# Substitutions on a Helical Minibinder for a Hemerythrin Domain-Containing Protein

The target is a hemerythrin domain-containing protein from Gammaproteobacteria.

Target sequence: MSTLADILTHEHRRCDDLFAQAESAVANGDLETARRDFGEFERSMNRHFDFEEQVLFPAIETAMGPGMGPVQVMRLEHDQMRALFCDMALALAAGDKQRYLGLSETLLILMQQHNMKEEHILYRLAGELLGDREQELLTRLGGQ

Starting binder sequence: MSRASRVAEARERARRSMEEILREVQELAARDGMPTEEEVAALFESLFRRHGPLAVTAAPLLAYYLYLRLAQR

Co-folded model of the target and the binder:
């Protein structure tokens, strides 16, 4: 039986693959493919962020109580990444390959460090705190 | 290096860094008594030097592990 941690970690790996596909298209100068691949990357990241922000983070905060707020840092980092997505989309619209690839270097580091904090800390904490409610959240994730 | 290889390398580096941070914070939190301010500062400076910004996680992790220890008595 898959856990929330397993499913969300798999989503991180899929997003990693989409990131690399979009980068490759940009590096090859194939801007039509790059816009399509970046769009899929961005949609997948936002779907992942939306589930975390609307479902997972509130469940953790409820279980931990006020003042135990590691999710606030995660929300901030989601917004930092969304700002990078916006700038990368603008670079693609301008056909500015060098700017896109420079922004993607920044995003790669931020994304991997963010993902590892979730995988090693937050998702493990969620599994410990949620117990039987984990299956309920998995059902909501599958419905999205 | 391919784009996929770059991503995998960055992922592995972050993974190893996170494992090291967790291990060293847990080790400090497991000692009898409260860690001194000097011990905490030395650990955080060392982690930051080795792992960069990811090391900022050390402070909340240490607080959490000390909380768990006190809750267990």
């Amino acid at each position: 039986m898959s856990t929330l941690a397993d499913i969300l970690t798999h989503e991180h790996r899929r997003c990693d693959d989409l990131f690399a596909q979009a980068e490759s298209a940009v590096a090859n100068g194939d801007l039509e493919t790059a816009r399509r691949d970046f769009g899929e990357f961005e949609r997948s990241m936002n779907r992942h962020f939306d589930f975390e922000e609307q479902v997972l983070f509130p469940a953790i905060e409820t279980a931990m109580g006020p003042g135990m707020g590691p999710v606030q840092v995660m929300r901030l980092e989601h917004d930092q990444m969304r700002a990078l997505f916006c700038d990368m989309a603008l670079a693609l619209a301008a056909g500015d390959k060098q700017r896109y690839l420079g922004l993607s270097e920044t995003l790669l580091i931020l994304m991997q460090q963010h993902n590892m904090k979730e995988e090693h800390i937050l998702y493990r904490l969620a599994g410990e705190l949620l117990g039987d409610r984990e299956q309920e959240l998995l059902t909501r994730l599958g419905g999205q | 290096m391919s784009r996929a290889s770059r991503v995998a390398e960055a992922r592995e580096r972050a993974r190893r860094s996170m494992e090291e941070i967790l291990r060293e914070v847990q080790e400090l939190a497991a000692r009898d008594g409260m860690p001194t301010e000097e011990e905490v500062a030395a650990l955080f400076e060392s982690l930051f030097r080795r792992h960069g910004p990811l090391a900022v996680t050390a402070a909340p992790l240490l607080a959490y592990y000390l909380y768990l220890r006190l809750a267990q008595r």

Every structure and every effect on binding described here was computed by a structure prediction model; none was measured in a laboratory.

## R15E

The first round replaced R15, in the binder's first helix, with glutamate. The arginine lay against the target's M116 and made no charge pair there. The substitution reversed the charge at this position.

On the matter of R15E, binding was predicted to be essentially unaffected, so the starting design remained the template. E15 still rested against M116. Methionine is uncharged, which probably explains why the sign of the charge on its neighbor mattered little.

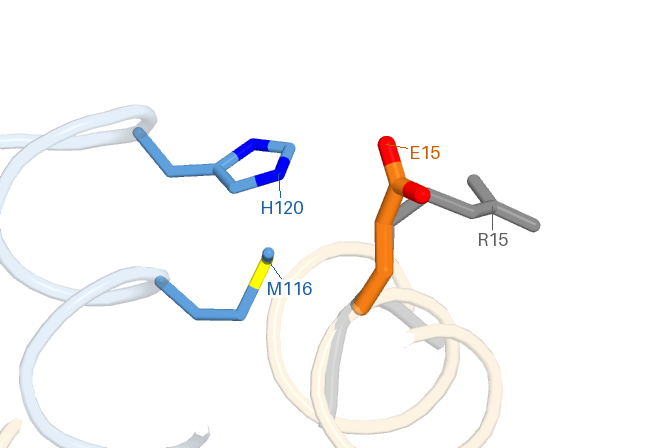
R15E beside the target's M116 and H120, with the old side chain in gray, the new one in orange and the target's residues in blue. In every panel, a dashed line is a polar contact in that particular model; some don't hold up in repeat predictions, and the text doesn't count them.

## R11D

This round turned to R11, also in the first helix. Its arginine formed a salt bridge with the target's D16 and touched R13, Q112 and M116, although its positive charge sat close to that of R13. Aspartate is shorter and carries the opposite charge.

Relative to the template, R11D was predicted to make the binder a far poorer binder of the target, and it was set aside. The model gave no reliable placement for D11, so its new contacts cannot be read. A likely reason is charge: an acid here loses the attraction to D16 and would tend to repel it.

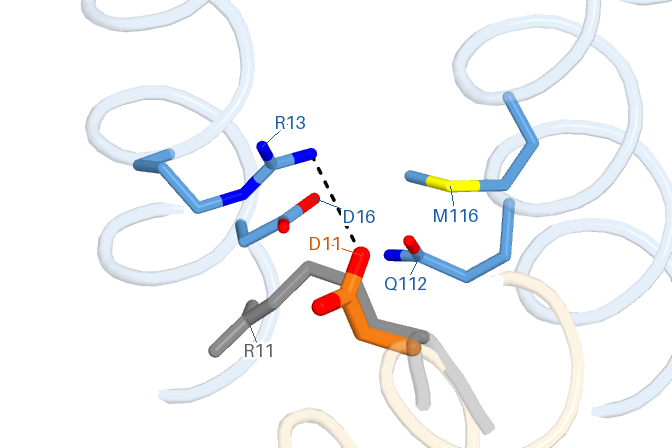
R11D with the target's R13, D16, Q112 and M116.

## V7I

V7, in the first helix, sat against the target's D16, F19 and L108. Isoleucine keeps the greasy, branched character of valine and adds one carbon.

V7I, within the binding region of the binder, was predicted to disfavor binding strongly, and the template did not change. I7 kept all three contacts and added A20, while the binder's R3 lost its own contact with A20. The extra bulk may have crowded this spot, since the contacts at position 7 itself did not shrink.

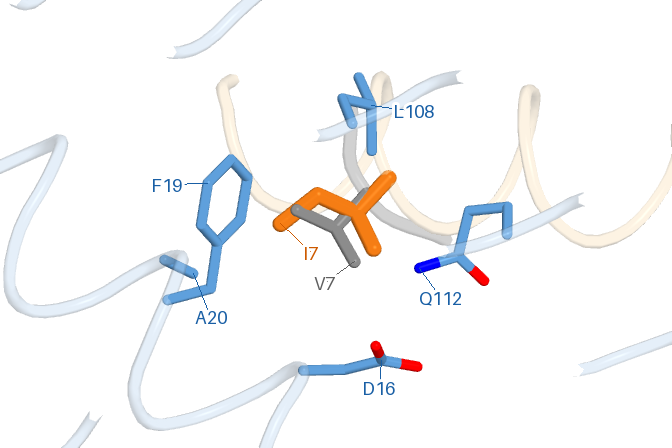
V7I with the target's D16, F19, A20, L108 and Q112.

## R3K/R11L/A14F/Y64I

Four substitutions came together. In the first helix, R3 made a salt bridge with the target's E23 and touched A20 and S24; R11 paired with D16 and lay against R13, Q112 and M116; and A14 touched Q112 and M116. In the third helix, Y64 rested on L125. The changes kept the charge at position 3, removed it at 11, put a large aromatic ring at 14 and removed one at 64.

So here's the deal with the R3K/R11L/A14F/Y64I variant: it was predicted to bind the target far worse, and none of the four was kept. No dependable pose emerged, so there are no new contacts to interpret. Losing the charge that paired with D16 may have contributed, but the round cannot divide the blame.

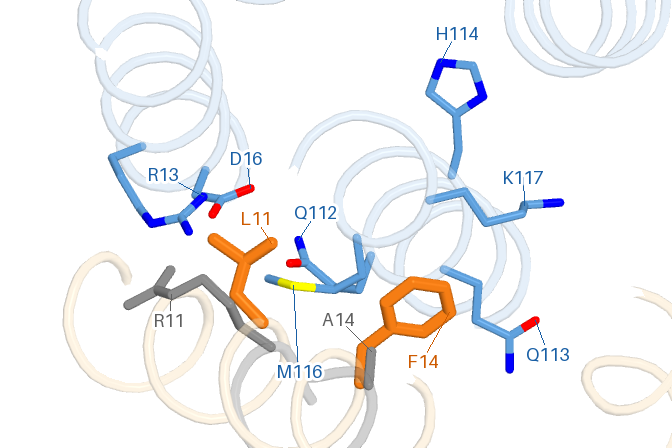
R11L and A14F, with the variant laid onto the earlier design's pose, near the target's R13, D16, Q112, Q113, H114, M116 and K117.

## A14N

A14, in the middle of the first helix, touched the target's Q112 and M116. Asparagine is somewhat larger and is polar.

On the matter of A14N, binding was predicted to suffer badly, and alanine stayed in the template. N14 touched M116 but no longer Q112. Nearby, the binder's R11 lost its contacts with Q112 and M116, and L54 in the third helix lost K117. These losses fit the poor result, but they do not show why asparagine would cause them.

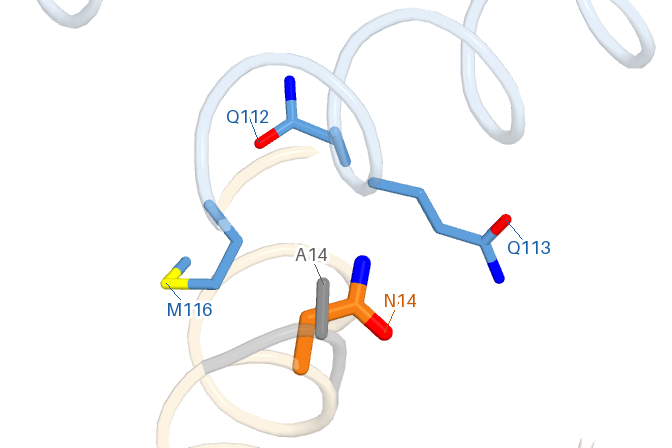
A14N with the target's Q112, Q113 and M116.

## V7G

Position 7 came up again, this time with glycine. The template's valine still covered D16, F19 and L108 on the target; glycine has no side chain to do so.

Relative to the template, V7G was predicted to make a far poorer binder of the target, and V7 was retained. The model offered no trustworthy placement for the variant. The probable reason is the missing greasy side chain. Together with V7I, this suggests a site sensitive to size in both directions.

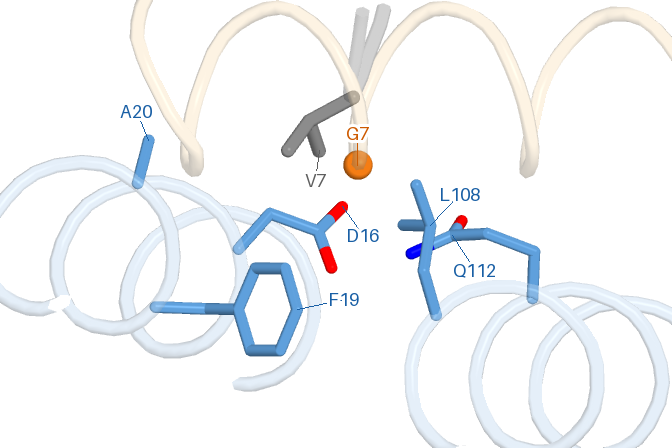
V7G, with the variant laid onto the earlier design's pose, near the target's D16, F19, A20, L108 and Q112.

## A14H

Here A14, with its contacts to the target's Q112 and M116, was exchanged for histidine, which brings a polar aromatic ring.

A14H, within the binding region of the binder, was predicted to disfavor binding to the target by a wide margin, leaving the template as it was. H14 touched Q112 and Q113 but gave up M116, and the binder's L54 again lost its contact with K117. The ring's bulk may have been awkward here, although the contacts alone do not clearly account for so large a drop.

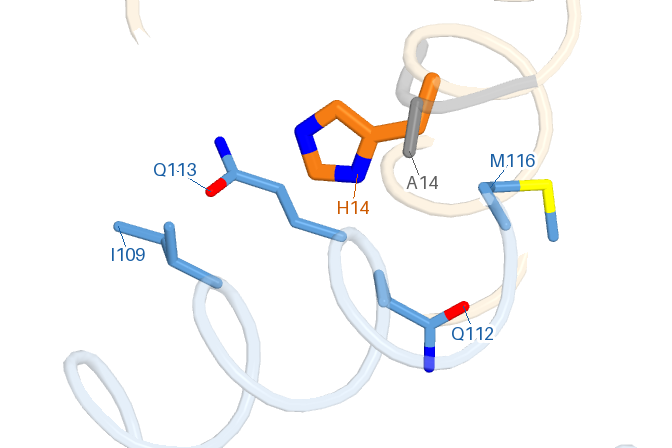
A14H with the target's I109, Q112, Q113 and M116.

## A14Q

The same alanine was next replaced with glutamine, a longer relative of asparagine with the same kind of polar end group.

So here's the deal with the A14Q variant: it was predicted to bind the target about the same, and the template kept its alanine. Q14 touched Q112 and Q113, the same target residues that H14 had reached. In the third helix, Y64 exchanged its contact with L125 for a hydrogen bond to E128. Contacts at position 14 therefore do not explain why glutamine was tolerated and histidine was not. One difference is that L54 kept its contact with K117 this time.

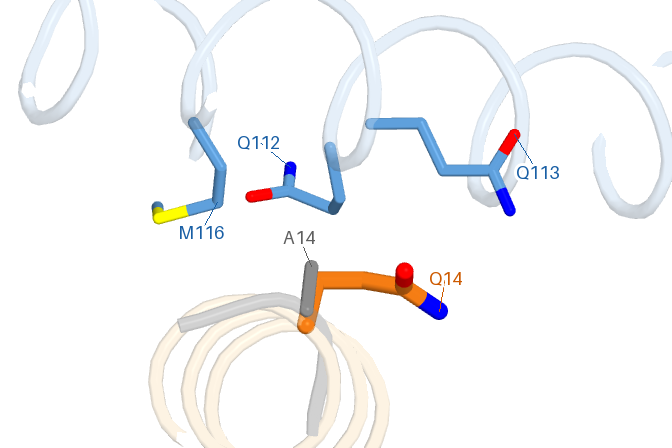
A14Q with the target's Q112, Q113 and M116.

## R3S

R3 lies near the start of the first helix, where it formed a salt bridge with the target's E23 and touched A20 and S24. Serine is much smaller and uncharged, but can still form hydrogen bonds.

On the matter of R3S, binding was predicted to improve, and S3 was carried into the template. Serine touched the same three target residues and replaced the salt bridge with a hydrogen bond to E23. The binder's V7 also gained contact with A20. The smaller side chain may simply have left more room for its neighbor.

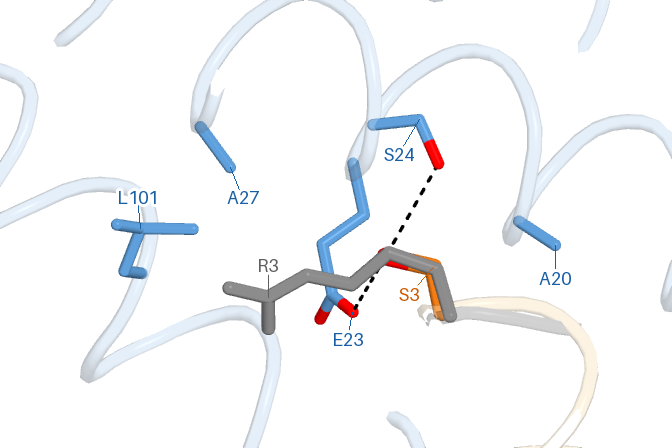
R3S with the target's A20, E23, S24, A27 and L101.

## A14T

With S3 in place, A14 was replaced by threonine. The alanine still touched the target's Q112 and M116; threonine is branched and slightly polar.

Relative to the template, A14T was predicted to make an equivalent binder of the target, so alanine stayed. T14 kept both contacts and added Q113. Its modest size is probably why it fitted without disturbance, though the extra contact brought no predicted gain.

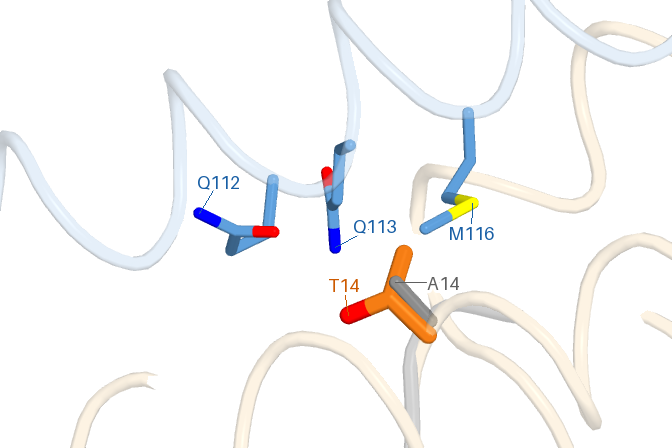
A14T with the target's Q112, Q113 and M116.

## A10V/A14T/R15E/E19L

This round made four substitutions along the first helix. A10 touched the target's L108, A14 touched Q112 and M116, and R15 touched M116, while E19 only grazed H120. The replacements were a larger greasy residue at 10, threonine at 14, an acid at 15 and a greasy residue in place of an acid at 19.

A10V/A14T/R15E/E19L, within the binding region of the binder, was predicted to favor binding to the target, and all four joined S3 in the template. V10 touched L108 and Q112; T14 touched Q112, Q113 and M116; E15 touched M116 and H120, with a hydrogen bond to H120; and L19 now rested firmly on H120. A14T and R15E had each looked neutral alone on earlier templates. The gain may therefore come from V10, L19 or the combination, and this round cannot say which.

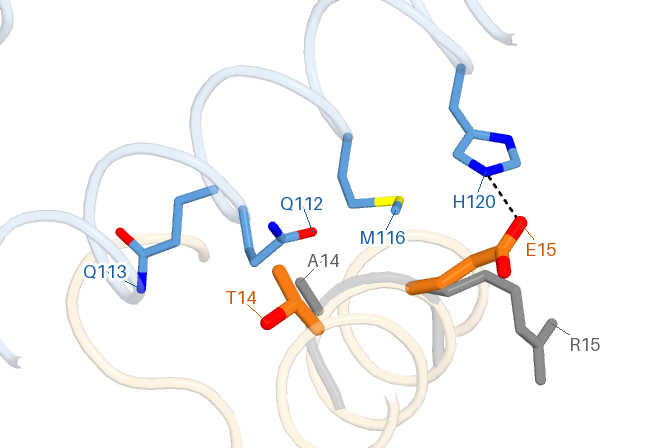
A14T and R15E with the target's Q112, Q113, M116 and H120.

## L22F

L22, further along the first helix, lay against the target's H120. Phenylalanine is also greasy, but it is larger and has a flat ring.

So here's the deal with the L22F variant: it was predicted to bind the target far worse, and L22 stayed. F22 made only marginal contact with H120 and R124, while M18 and L54 on the binder both lost K117. The larger ring probably did not fit where leucine had.

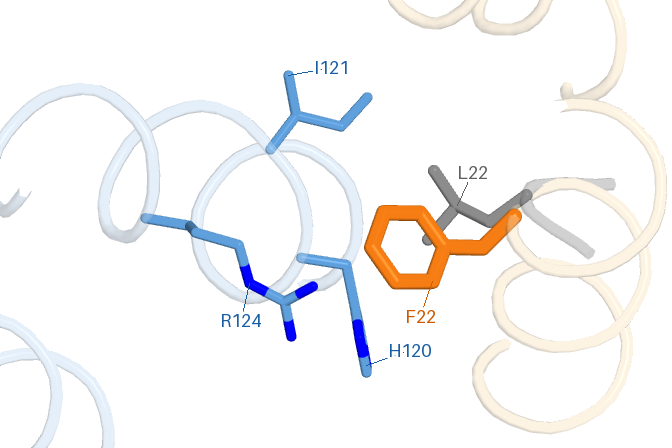
L22F with the target's H120, I121 and R124.

## R6T/V7N/M18F/L22P

Four first-helix positions changed at once. R6 made a salt bridge with the target's E23 and touched L108; V7 covered D16, F19 and L108; M18 lay across M116, K117, H120 and I121; and L22 touched H120. The set removed a charge, put a polar group at 7, exchanged methionine for an aromatic ring and introduced proline.

On the matter of R6T/V7N/M18F/L22P, binding was predicted to suffer severely, and the template was left alone. The model reached no dependable pose. Proline tends to disrupt the middle of a helix, which is one plausible cause, but the four effects cannot be separated.

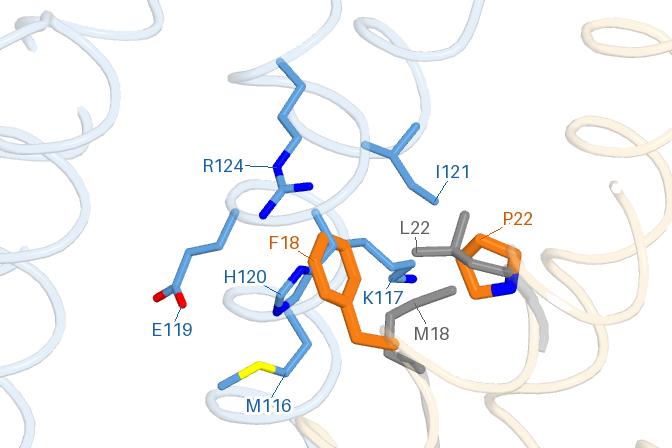
M18F and L22P, with the variant laid onto the earlier design's pose, near the target's M116, K117, E119, H120, I121 and R124.

## S3A

S3 touched the target's A20, E23 and S24, with hydrogen bonds to E23 and S24. Alanine is similarly small but cannot form those bonds through its side chain.

Relative to the template, S3A was predicted to make an equivalent binder of the target, and serine stayed. A3 touched A20 and E23. The hydrogen bonds probably added little, which would make small size the more useful feature of serine here.

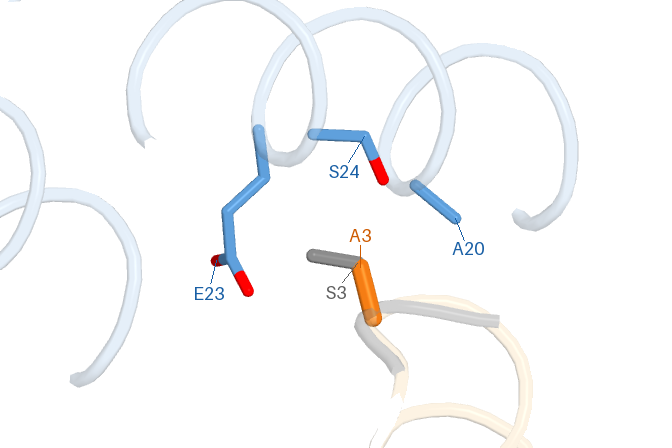
S3A with the target's A20, E23 and S24.

## R11Q/L22M/T57I/Y64F

This set spanned two helices. In the first, R11 paired with the target's D16 and touched R13, Q112 and M116, and L22 touched H120. In the third, T57 touched K117 and Y64 touched L125. Each replacement was fairly similar in size to the original, but R11Q removed a charge.

R11Q/L22M/T57I/Y64F, within the binding region of the binder, was predicted to disfavor binding to the target, and none was adopted. Most contacts survived: Q11 kept its neighbors and formed a hydrogen bond to D16, M22 still touched H120, I57 added I121, and F64 stayed on L125. Exchanging the salt bridge for an uncharged hydrogen bond may have cost something, but the effect was not isolated.

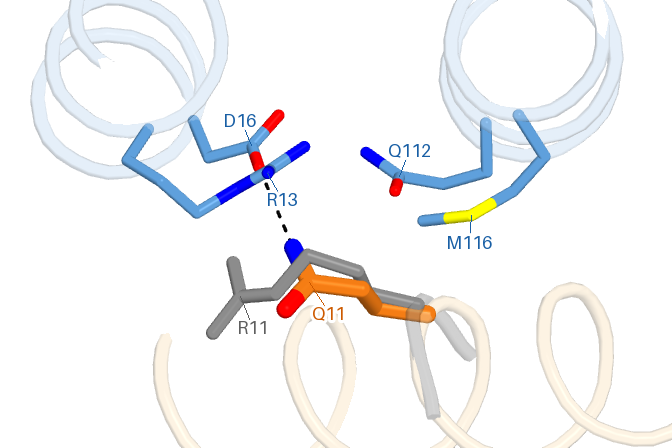
R11Q with the target's R13, D16, Q112 and M116.

## Q26N

Q26, toward the end of the first helix, had no lasting contact with the target. Asparagine is one carbon shorter, with the same polar end group.

So here's the deal with the Q26N variant: it was predicted to bind the target better, and N26 entered the template. N26 itself still made no steady contact. The changes appeared in the third helix, where T57 exchanged simple contact with K117 for a hydrogen bond, A58 met K117 and P60 met P70. Any benefit must be indirect, and the contacts do not reveal how it arose.

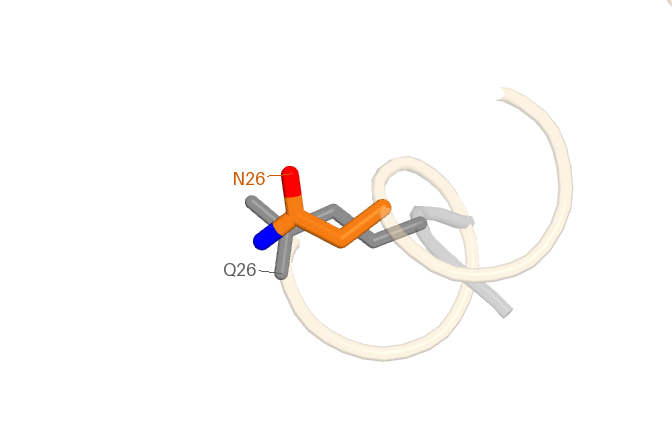
Q26N, where no target residue is close enough to be drawn.

## T57M

T57, in the third helix, now held a hydrogen bond to the target's K117. Methionine is longer, flexible and greasy, and cannot form that bond through its side chain.

On the matter of T57M, binding was predicted to suffer heavily, and threonine was kept. M57 touched P70, K117 and I121, yet its neighbors lost ground: A58 left K117, L61 left P70 and L62 left I121. The longer side chain probably displaced them.

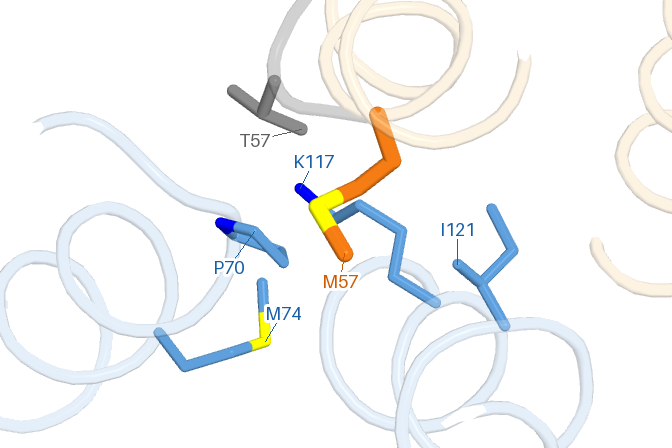
T57M, with the old binder laid onto the new pose, near the target's P70, M74, K117 and I121.

## L61E

L61, in the third helix, rested against the target's P70, M74, I121 and L122. Glutamate replaces that greasy side chain with a charged one.

Relative to the template, L61E was predicted to make an equivalent binder of the target, so leucine stayed. E61 touched P70, K117 and I121. Attraction between its negative charge and K117 may have offset the loss of greasy contact with M74 and L122.

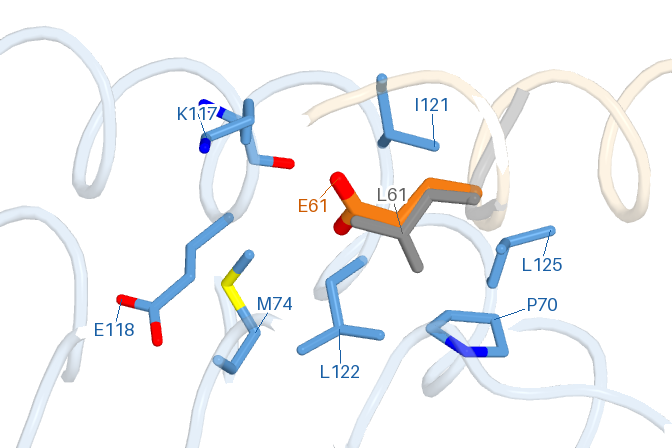
L61E with the target's P70, M74, K117, E118, I121, L122 and L125.

## The final design

The best design overall was the template left standing after this round. It carries R3S, A10V, A14T, R15E, E19L and Q26N, and it was predicted to bind far better than the starting design, with a confidently modelled interface.

Final binder sequence: MSSASRVAEVRERTERSMLEILREVNELAARDGMPTEEEVAALFESLFRRHGPLAVTAAPLLAYYLYLRLAQR

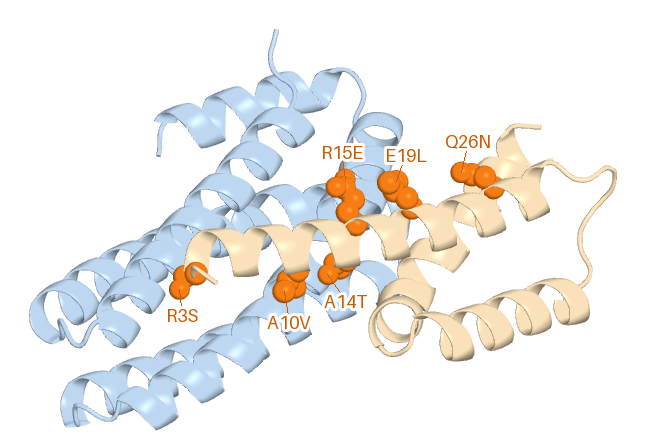
The whole final complex, with the target in pale blue, the binder in pale orange and the side chains that differ from the start as orange spheres.

## What this target wants from a binder

The predictions favor a first helix that lays a mostly greasy stripe on the target, flanked by well-placed charges. Position 7 is the most exacting: valine covered D16, F19 and L108, while both isoleucine and glycine were predicted to be far worse. At 22, leucine against H120 is favored over phenylalanine. Methionine at 18 spans M116 to I121, but its replacement was tried only within a failing group. Valine at 10 and leucine at 19 arrived in a favorable group, so their individual value remains unproven.

For charge, the predictions favor arginine at 11, facing D16. Aspartate was far worse there, and leucine and glutamine appeared only in groups that lost. Arginine at 6 pairs with E23, though it too was tested only in company. Position 3 favors a small residue: serine improved on arginine, and alanine matched serine. Position 15 accepted either charge.

Position 14 resists a simple rule. Alanine, threonine and glutamine were tolerated, whereas asparagine and histidine were predicted to be far worse, so neither size nor polarity alone separates them.

In the third helix, threonine at 57 is favored near K117, and a long methionine is best avoided. Position 61 accepted leucine or glutamate, next to P70 and I121. Tyrosine at 64 lies near L125, but its replacements were never tested alone. Finally, Q26N is a reminder that a residue without target contacts can still shift a prediction, even when the reason stays hidden.